# A nanobody against the ribonuclease VapC, edit by edit

Our target is the ribonuclease VapC from a Candidatus Bathyarchaeota archaeon: MKILDTSVIIGILRGDSELKKLIEKLKGEEVATTVLTYFEIFSRIYHRNLKNEERMVRRMLRLMPILDFDEVAADKASEIMGKLLKIGKPINVIDAMISGIALANGIEEIITKDGDFKVIEEVCDELKINILNHQILRP

Our starting binder is a 117-residue nanobody: QVQLVESGGGLVQPGGSLRLSCAASRSISDFRAVGWYRQAPGKERESVASHFFSYLILYADSVKGRFTISRDNAKNTVYLQMNSLKPEDTAVYYCTTMDRETFELSWGQGTQVTVSS

Folding the sequences together gives this model.
Amino acid sequence: MKILDTSVIIGILRGDSELKKLIEKLKGEEVATTVLTYFEIFSRIYHRNLKNEERMVRRMLRLMPILDFDEVAADKASEIMGKLLKIGKPINVIDAMISGIALANGIEEIITKDGDFKVIEEVCDELKINILNHQILRP
Amino acid sequence: QVQLVESGGGLVQPGGSLRLSCAASRSISDFRAVGWYRQAPGKERESVASHFFSYLILYADSVKGRFTISRDNAKNTVYLQMNSLKPEDTAVYYCTTMDRETFELSWGQGTQVTVSS
């Protein structure tokens, strides 16, 4: 099982064609998202009254596990952020929390469009951060 | 308005297979999502499988590994291959689409699938 972060879910909602090759590589893999991605997306939906986007995202999330942020996830996220702070490379709080959810559920891979996520690999050997960046994938 | 016509339903024994088809009256590349829902007697309608744009396929947990959604853009047709059928899969199956621009949902008339000895 792999986690799709907020940036990937938003890209899917917009129909971004650049996601096609990455998602085709996930064929046969189970994917999940998190309550934090739910929070980020629906905060904007409710702020901007985005009824159309709400309809699509609810349809998609009915077919996808939405992983919780519990005490185990909080401890794992705190450990990651603490280590990143020690090396002077803190990340967005939500991204650290998503990584904690991954570790709490035994999930080894997070798929994101956010390159800042990659720094987690410097302090966590259990997670692979797969960044969707077509320019980097074309050596 | 899009018209959706399902076919391929029927009576099958447990462990059997069926392939449902859904012919659309316009190009299925025009949709944000195409998919299948089902409704068993006395139960709420539930999503079975969805194909979002051309690249993301998701399944309900109850059908993962047994059902496969696919599409043929040249024929404007969406398929649901159902293998290892169980009595719990007995329902009316509906093809659905979501319009790319309006997000409007369209539904077919449904096709009955009955899994019984």
């Amino acid at each position: 099982m792999k986690i799709l972060d907020t940036s990937v879910i938003i890209g899917i909602l917009r129909g971004d064609s650049e996601l096609k090759k990455l998602i085709e590589k996930l064929k046969g893999e189970e994917v999940a998202t998190t309550v934090l991605t739910y929070f980020e997306i629906f905060s904007r939906i409710y702020h901007r009254n985005l009824k159309n986007e709400e309809r699509m995202v609810r349809r998609m999330l009915r077919l996808m596990p939405i992983l919780d942020f519990d005490e185990v996830a909080a401890d794992k996220a705190s450990e990651i952020m603490g280590k990143l702070l020690k090396i002077g490379k803190p990340i967005n709080v939500i991204d650290a929390m998503i990584s904690g959810i991954a570790l709490a559920n035994g999930i080894e891979e997070i798929i994101t469009k956010d390159g800042d996520f990659k720094v987690i690999e410097e302090v966590c050997d259990e997670l692979k951060i797969n960044i969707l960046n077509h320019q980097i994938l074309r050596p | 308005q899009v018209q959706l016509v399902e076919s391929g339903g029927g009576l099958v024994q447990p462990g059997g297979s069926l392939r449902l088809s859904c012919a659309a009256s316009r190009s299925i590349s025009d949709f944000r999502a195409v998919g299948w829902y089902r409704q068993a007697p006395g139960k709420e309608r539930e999503s079975v499988a969805s194909h979002f744009f051309s690249y993301l396929i998701l399944y309900a947990d109850s059908v993962k590994g047994r059902f496969t959604i696919s599409r043929d853009n040249a024929k404007n047709t969406v398929y649901l291959q159902m293998n290892s059928l169980k009595p719990e899969d007995t329902a009316v199956y509906y093809c659905t689409t979501m319009d790319r621009e309006t997000f409007e949902l369209s539904w077919g008339q449904g096709t009955q699938v009955t899994v019984s000895s």

The site is largely helical. One stretch of the target runs from Ile12 through a short loop to Ile23. Another, from Asn52 to Met64, presents the greasy Met56, Met60 and Leu63 alongside the positively charged Arg55 and Arg59. The nanobody's CDR2 spans both stretches, CDR1 reaches Leu13 and Met56, and CDR3 lies along Asn52 to Arg59. Numbering is sequential along each chain and follows no antibody scheme.

Every structure and binding verdict here comes from computation, with no experimental measurement behind it. We compare each variant with the incumbent, the best design up to that point.

## 1. R32Y

We begin in the binder's CDR1, where Arg32 hydrogen-bonds to the backbone of the target's Leu13 and rests against Met56. With tyrosine there, the variant ranks far lower. It has no reliable pose to inspect, so we can only suspect that tyrosine fits this spot poorly.

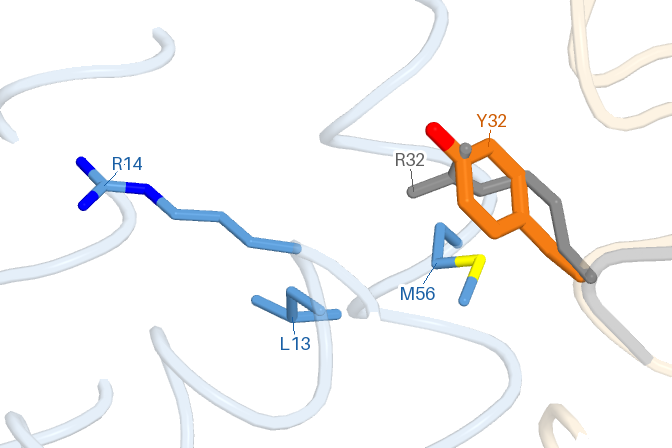
R32Y near the target's Leu13, Arg14 and Met56, with the old side chain gray, the new one orange and target residues blue. These views use one predicted model apiece and draw its polar contacts as dashes; the discussion ignores those that don't recur across predictions.

## 2. T102I

Thr102, in CDR3, only grazes the target's Asn52. Swapping it for isoleucine is predicted to diminish binding sharply, and the nanobody can no longer be placed with confidence. So faint a contact doesn't explain so large a loss.

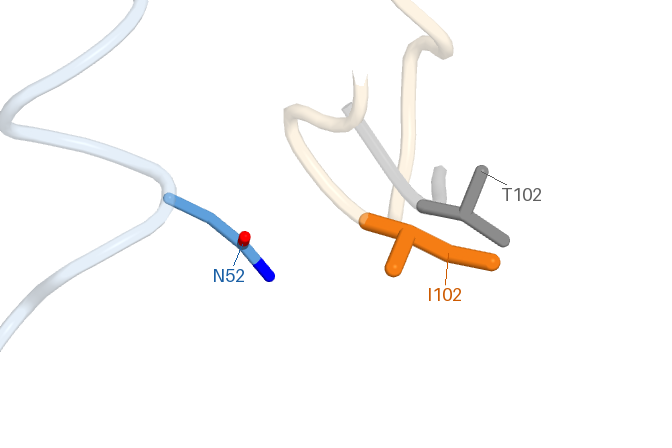
T102I beside the target's Asn52.

## 3. A33D

Back in CDR1, Ala33 just brushes the target's Arg59. We make it aspartate, and the modelled interaction gets stronger. Asp33 forms a salt bridge with Arg59, while the binder's Met98 and Leu105 now pack on that arginine and Phe52 reaches Met56. The acid probably both complements the charge and steadies a flexible side chain for its neighbours. This variant becomes the incumbent.

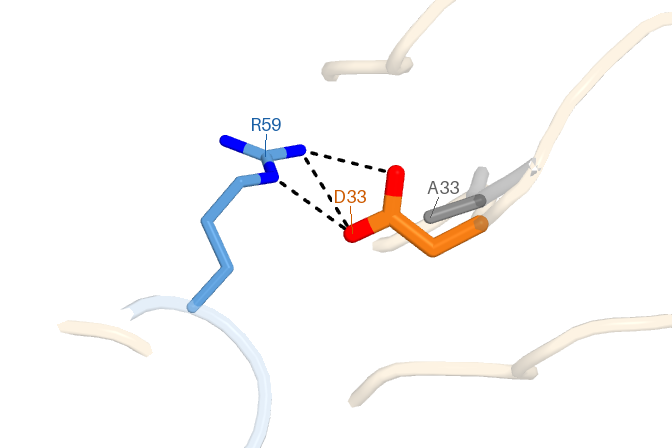
A33D with the target's Arg59.

## 4. L105F

Leu105, in CDR3, now lies against the target's Arg59. Phenylalanine in its place ranks much lower and yields no dependable complex. A rigid ring may be too bulky for the company already gathered around that arginine.

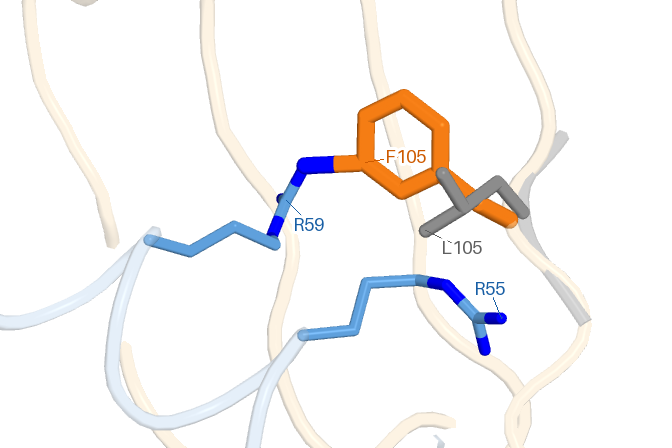
L105F near the target's Arg55 and Arg59.

## 5. L58N

In CDR2, Leu58 sits on the target's Leu63 and Met64. On changing it to asparagine, the modelled interaction gets far weaker, with no convincing pose. Those two nonpolar side chains would presumably offer an amide little in return for the water it sheds.

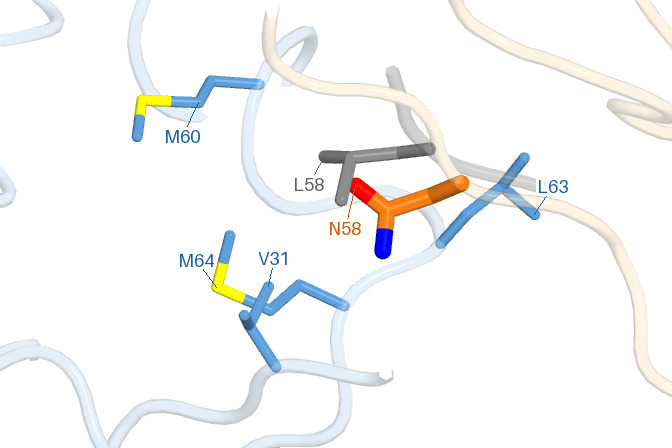
L58N facing the target's Val31, Met60, Leu63 and Met64.

## 6. Y55R

Also in CDR2, Tyr55 leans on the target's Lys20 and Ile23. Arginine here is predicted to diminish binding greatly, and the binder's placement becomes uncertain. Plausibly we have lost a useful ring and put a positive charge beside a lysine.

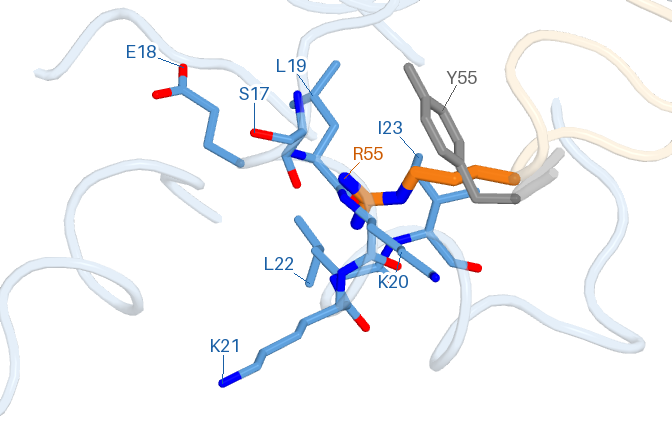
Y55R, overlaid on the earlier design's pose, along the target's Ser17 to Ile23.

## 7. F103D

Phe103, in CDR3, packs against the target's Asn52 and Met56, and its backbone hydrogen-bonds to Arg55. The aspartate variant ranks far lower. Asp103 keeps the backbone bond, still touches Asn52 and even hydrogen-bonds to it, but it lets go of Met56. The new polar contact apparently cannot replace a ring lying on methionine.

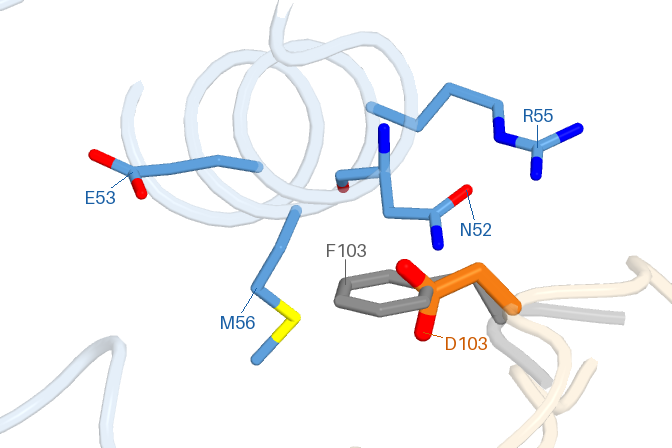
F103D among the target's Asn52, Glu53, Arg55 and Met56.

## 8. L58H

We return to Leu58, on the target's Leu63 and Met64, this time with histidine. Again the variant ranks much lower and lacks a trustworthy pose. Two differently shaped polar residues have now fared alike, which suggests that this patch prefers a hydrophobic partner.

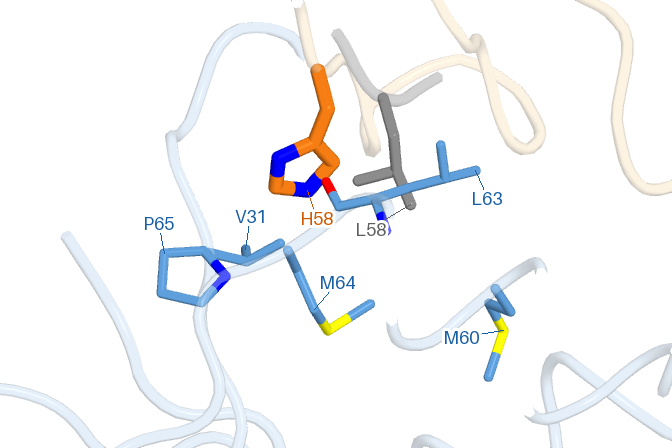
L58H near the target's Met60, Leu63, Met64 and Pro65.

## 9. F103N

Next, asparagine replaces Phe103, with its packing on the target's Asn52 and Met56 and its backbone bond to Arg55. The modelled interaction gets much weaker. Asn103 only skims the surface, and although the binder's Asp33 and Thr96 gain packing on Arg59, Phe52 and Phe53 both lose Met56. Since the neutral amide suffers as the acid did, the missing ring is a likelier cause than charge.

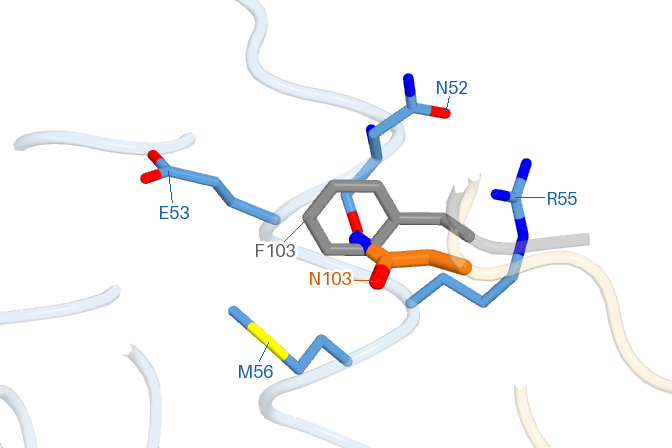
F103N with the target's Asn52, Glu53, Arg55 and Met56.

## 10. R32F

Arg32 still bonds to the backbone of the target's Leu13 and touches Met56. Putting phenylalanine there is predicted to boost binding, and we carry the edit forward.

Phe32 gives up the hydrogen bond and packs on both Leu13 and Met56. CDR2 adjusts too: Phe52 and Phe53 leave Met56 and pick up Leu63 and Arg14, respectively, while Tyr55 reaches Ile12. A nonpolar ring seems well suited to the leucine and methionine. Tyrosine's extra hydroxyl may have been unwelcome, though it was tried before Asp33 arrived, so the comparison is imperfect.

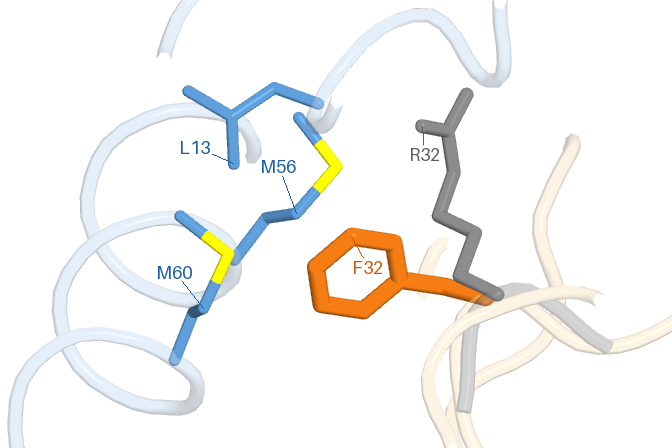
R32F near the target's Leu13, Met56 and Met60.

## 11. M98A

Met98, in CDR3, contacts three target residues: Arg55, Met56 and Arg59. Trimmed to alanine, the design ranks far lower. Ala98 scarcely reaches Arg59, the binder's Thr96 loses its hydrogen bond to that arginine, and the backbone bond from Phe103 moves from Arg55 to Arg59. The long side chain probably fills space and keeps the loop in register.

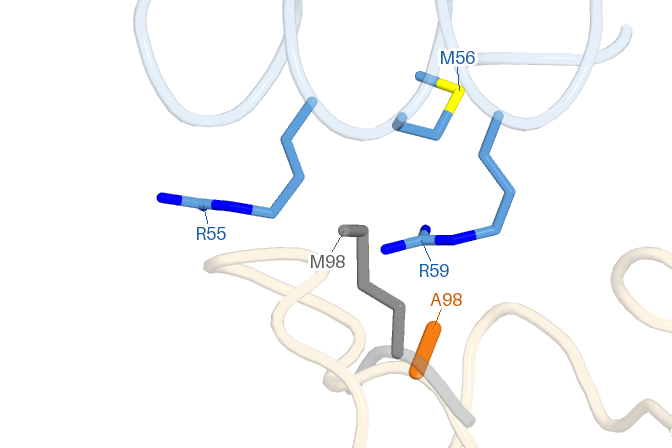
M98A facing the target's Arg55, Met56 and Arg59.

## 12. D33Y

The binder's Asp33 packs on the target's Arg59 and forms a salt bridge with it. With tyrosine instead, the modelled interaction gets far weaker and no reliable pose emerges. Lost charge may be only part of it: the starting design docked with alanine here, so bulk is also a suspect.

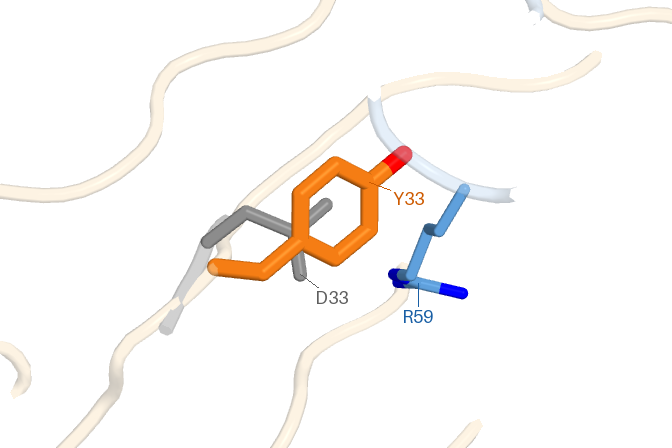
D33Y, overlaid on the earlier design's pose, beside the target's Arg59.

## 13. E104D

Glu104, in CDR3, has no lasting contact with the target. Shortening it to aspartate leaves the ranking essentially unchanged. Asp104 finds no steady partner either, although neighbouring Leu105 adds packing on the target's Arg55. The length of this acid seems to matter little, and the incumbent stays.

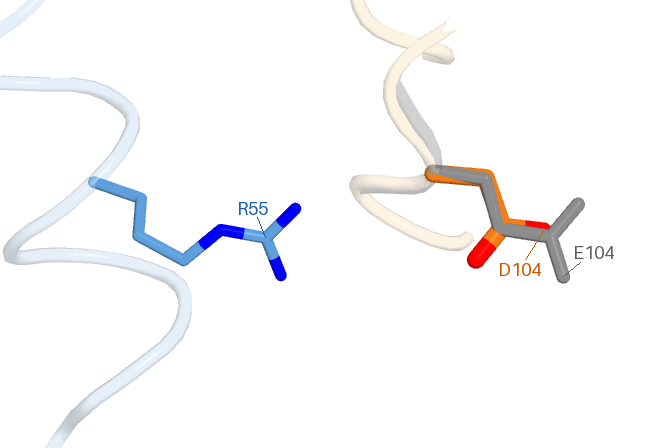
E104D near the target's Arg55.

## 14. F53N

Phe53, in CDR2, rests on the target's Arg14 and Gly15. The asparagine variant ranks higher and takes over as incumbent.

Asn53 hydrogen-bonds to the backbone of the target's Ile12. Elsewhere, the binder's Arg100 bonds to the backbone of Leu13 and Phe103 gains Glu53, while Tyr55 slips off Ile12. Where this target helix gives way to a loop, exposed backbone likely suits a small amide better than a ring. Notice how differently the same swap fared at position 103, where the ring lay on methionine.

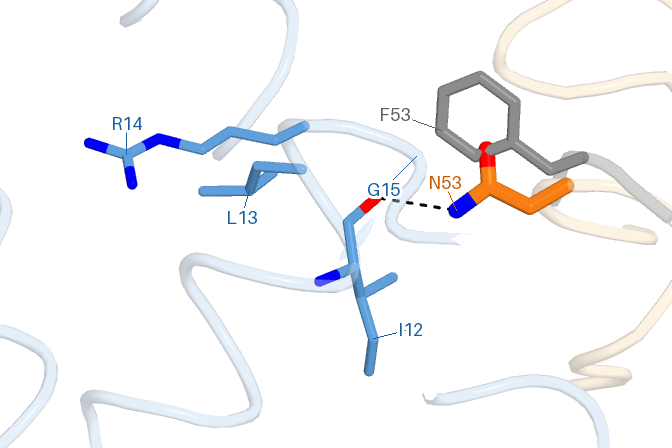
F53N beside the target's Ile12, Leu13, Arg14 and Gly15.

## 15. M98E

Now glutamate stands in for Met98, which lies across the target's Arg55, Met56 and Arg59. The modelled interaction is about as strong as before, so we keep methionine. Glu98 forms salt bridges with both arginines and still packs on Met56 and Arg59. The binder's Arg100 gains Arg14, but Leu105 loses Arg59. The bridges perhaps just repay the cost of burying a charge; taken with alanine, this suggests that reach matters most here.

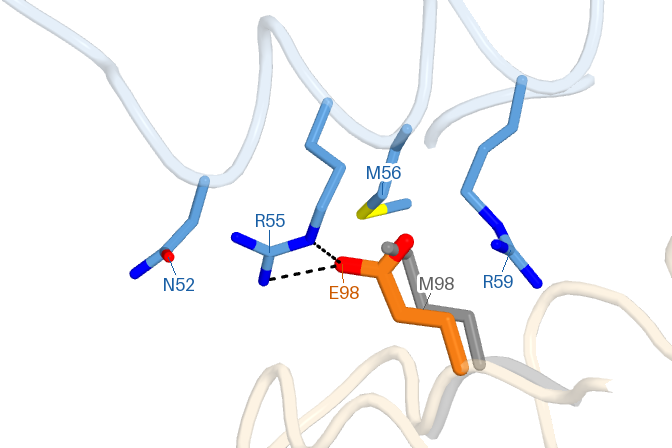
M98E among the target's Asn52, Arg55, Met56 and Arg59.

## 16. F32T

The binder's Phe32 covers the target's Leu13 and Met56. Threonine is predicted to diminish binding substantially. Thr32 holds no steady contact, and the binder's Phe52 and Phe103 lose Leu63 and Glu53, respectively. Threonine is probably too short for a gap that both arginine and phenylalanine could span.

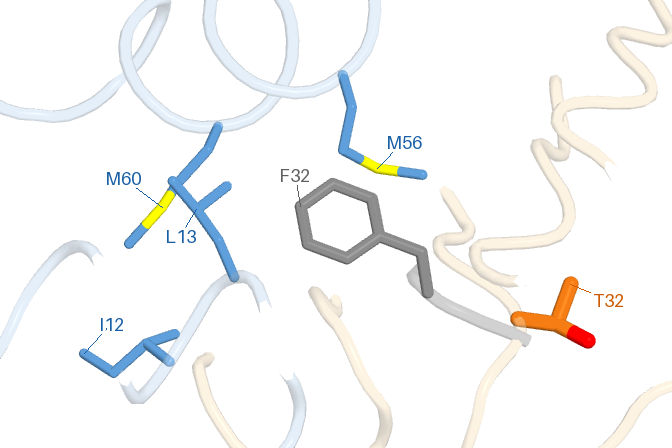
F32T near the target's Ile12, Leu13, Met56 and Met60.

## 17. Y55F

In the incumbent, Tyr55 hydrogen-bonds to the backbone of the target's Asp16 and packs on Leu19, Lys20 and Ile23. Remove its hydroxyl, and the variant ranks lower. Phe55 keeps Lys20 and Ile23 but trades Asp16 and Leu19 for Ile12 and Gly15. The binder also loses Arg100's bond to Leu13 and a salt bridge from framework Lys64 to the target's Glu30. The hydroxyl seems to position the ring, with effects farther afield.

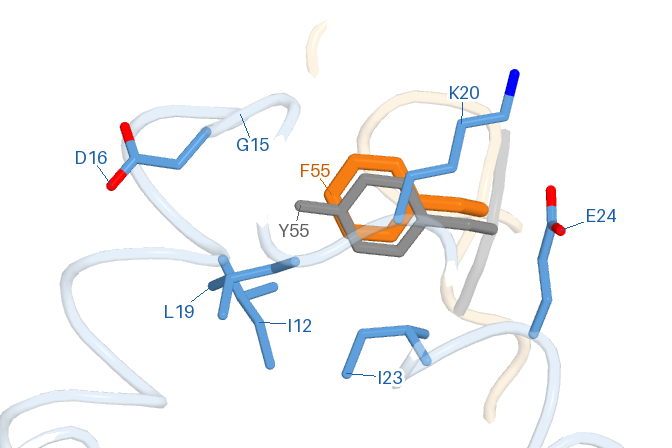
Y55F near the target's Ile12, Gly15, Asp16, Leu19, Lys20 and Ile23.

## The resulting design

The best design overall carries R32F/A33D/F53N, ranks far higher than the start and has a confidently predicted interface: QVQLVESGGGLVQPGGSLRLSCAASRSISDFFDVGWYRQAPGKERESVASHFNSYLILYADSVKGRFTISRDNAKNTVYLQMNSLKPEDTAVYYCTTMDRETFELSWGQGTQVTVSS

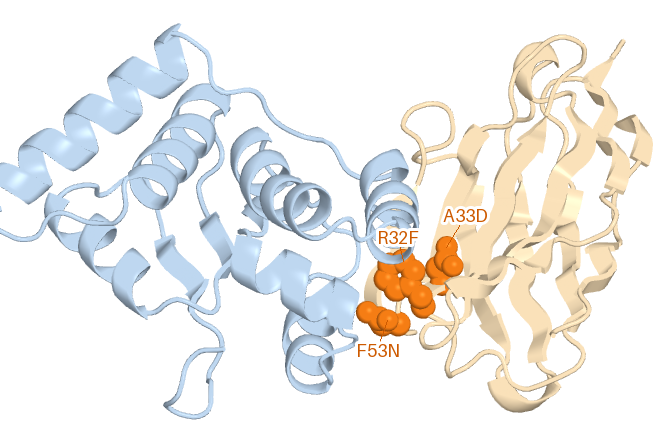
The final complex, with the target pale blue, the binder pale orange and the side chains changed from the start as orange spheres.

## What this target wants

The predictions favor hydrophobic cover on the target's greasy patches. The binder's Phe32 and Phe103 both lie on Met56, Leu58 takes Leu63 and Met64, and Phe52, never edited, spans Arg59, Met60 and Leu63.

Around the target's Arg59, they favor a small acid at binder position 33, supported by Thr96 and Leu105, and a long side chain at 98, either methionine or glutamate. Along the target's Ile12 to Asp16, they favor hydrogen bonds to the backbone, supplied by the binder's Asn53, Tyr55 and Arg100.

What they discourage in the binder is polar replacements at 58 and 103, short side chains at 32 and 98, bulky rings at 33 and 105, and arginine or phenylalanine at 55. Tyrosine at 32 and isoleucine at 102 also fare poorly, for less clear reasons. Overall, the models favor grease against grease, with polar groups placed where an arginine or exposed backbone can answer them.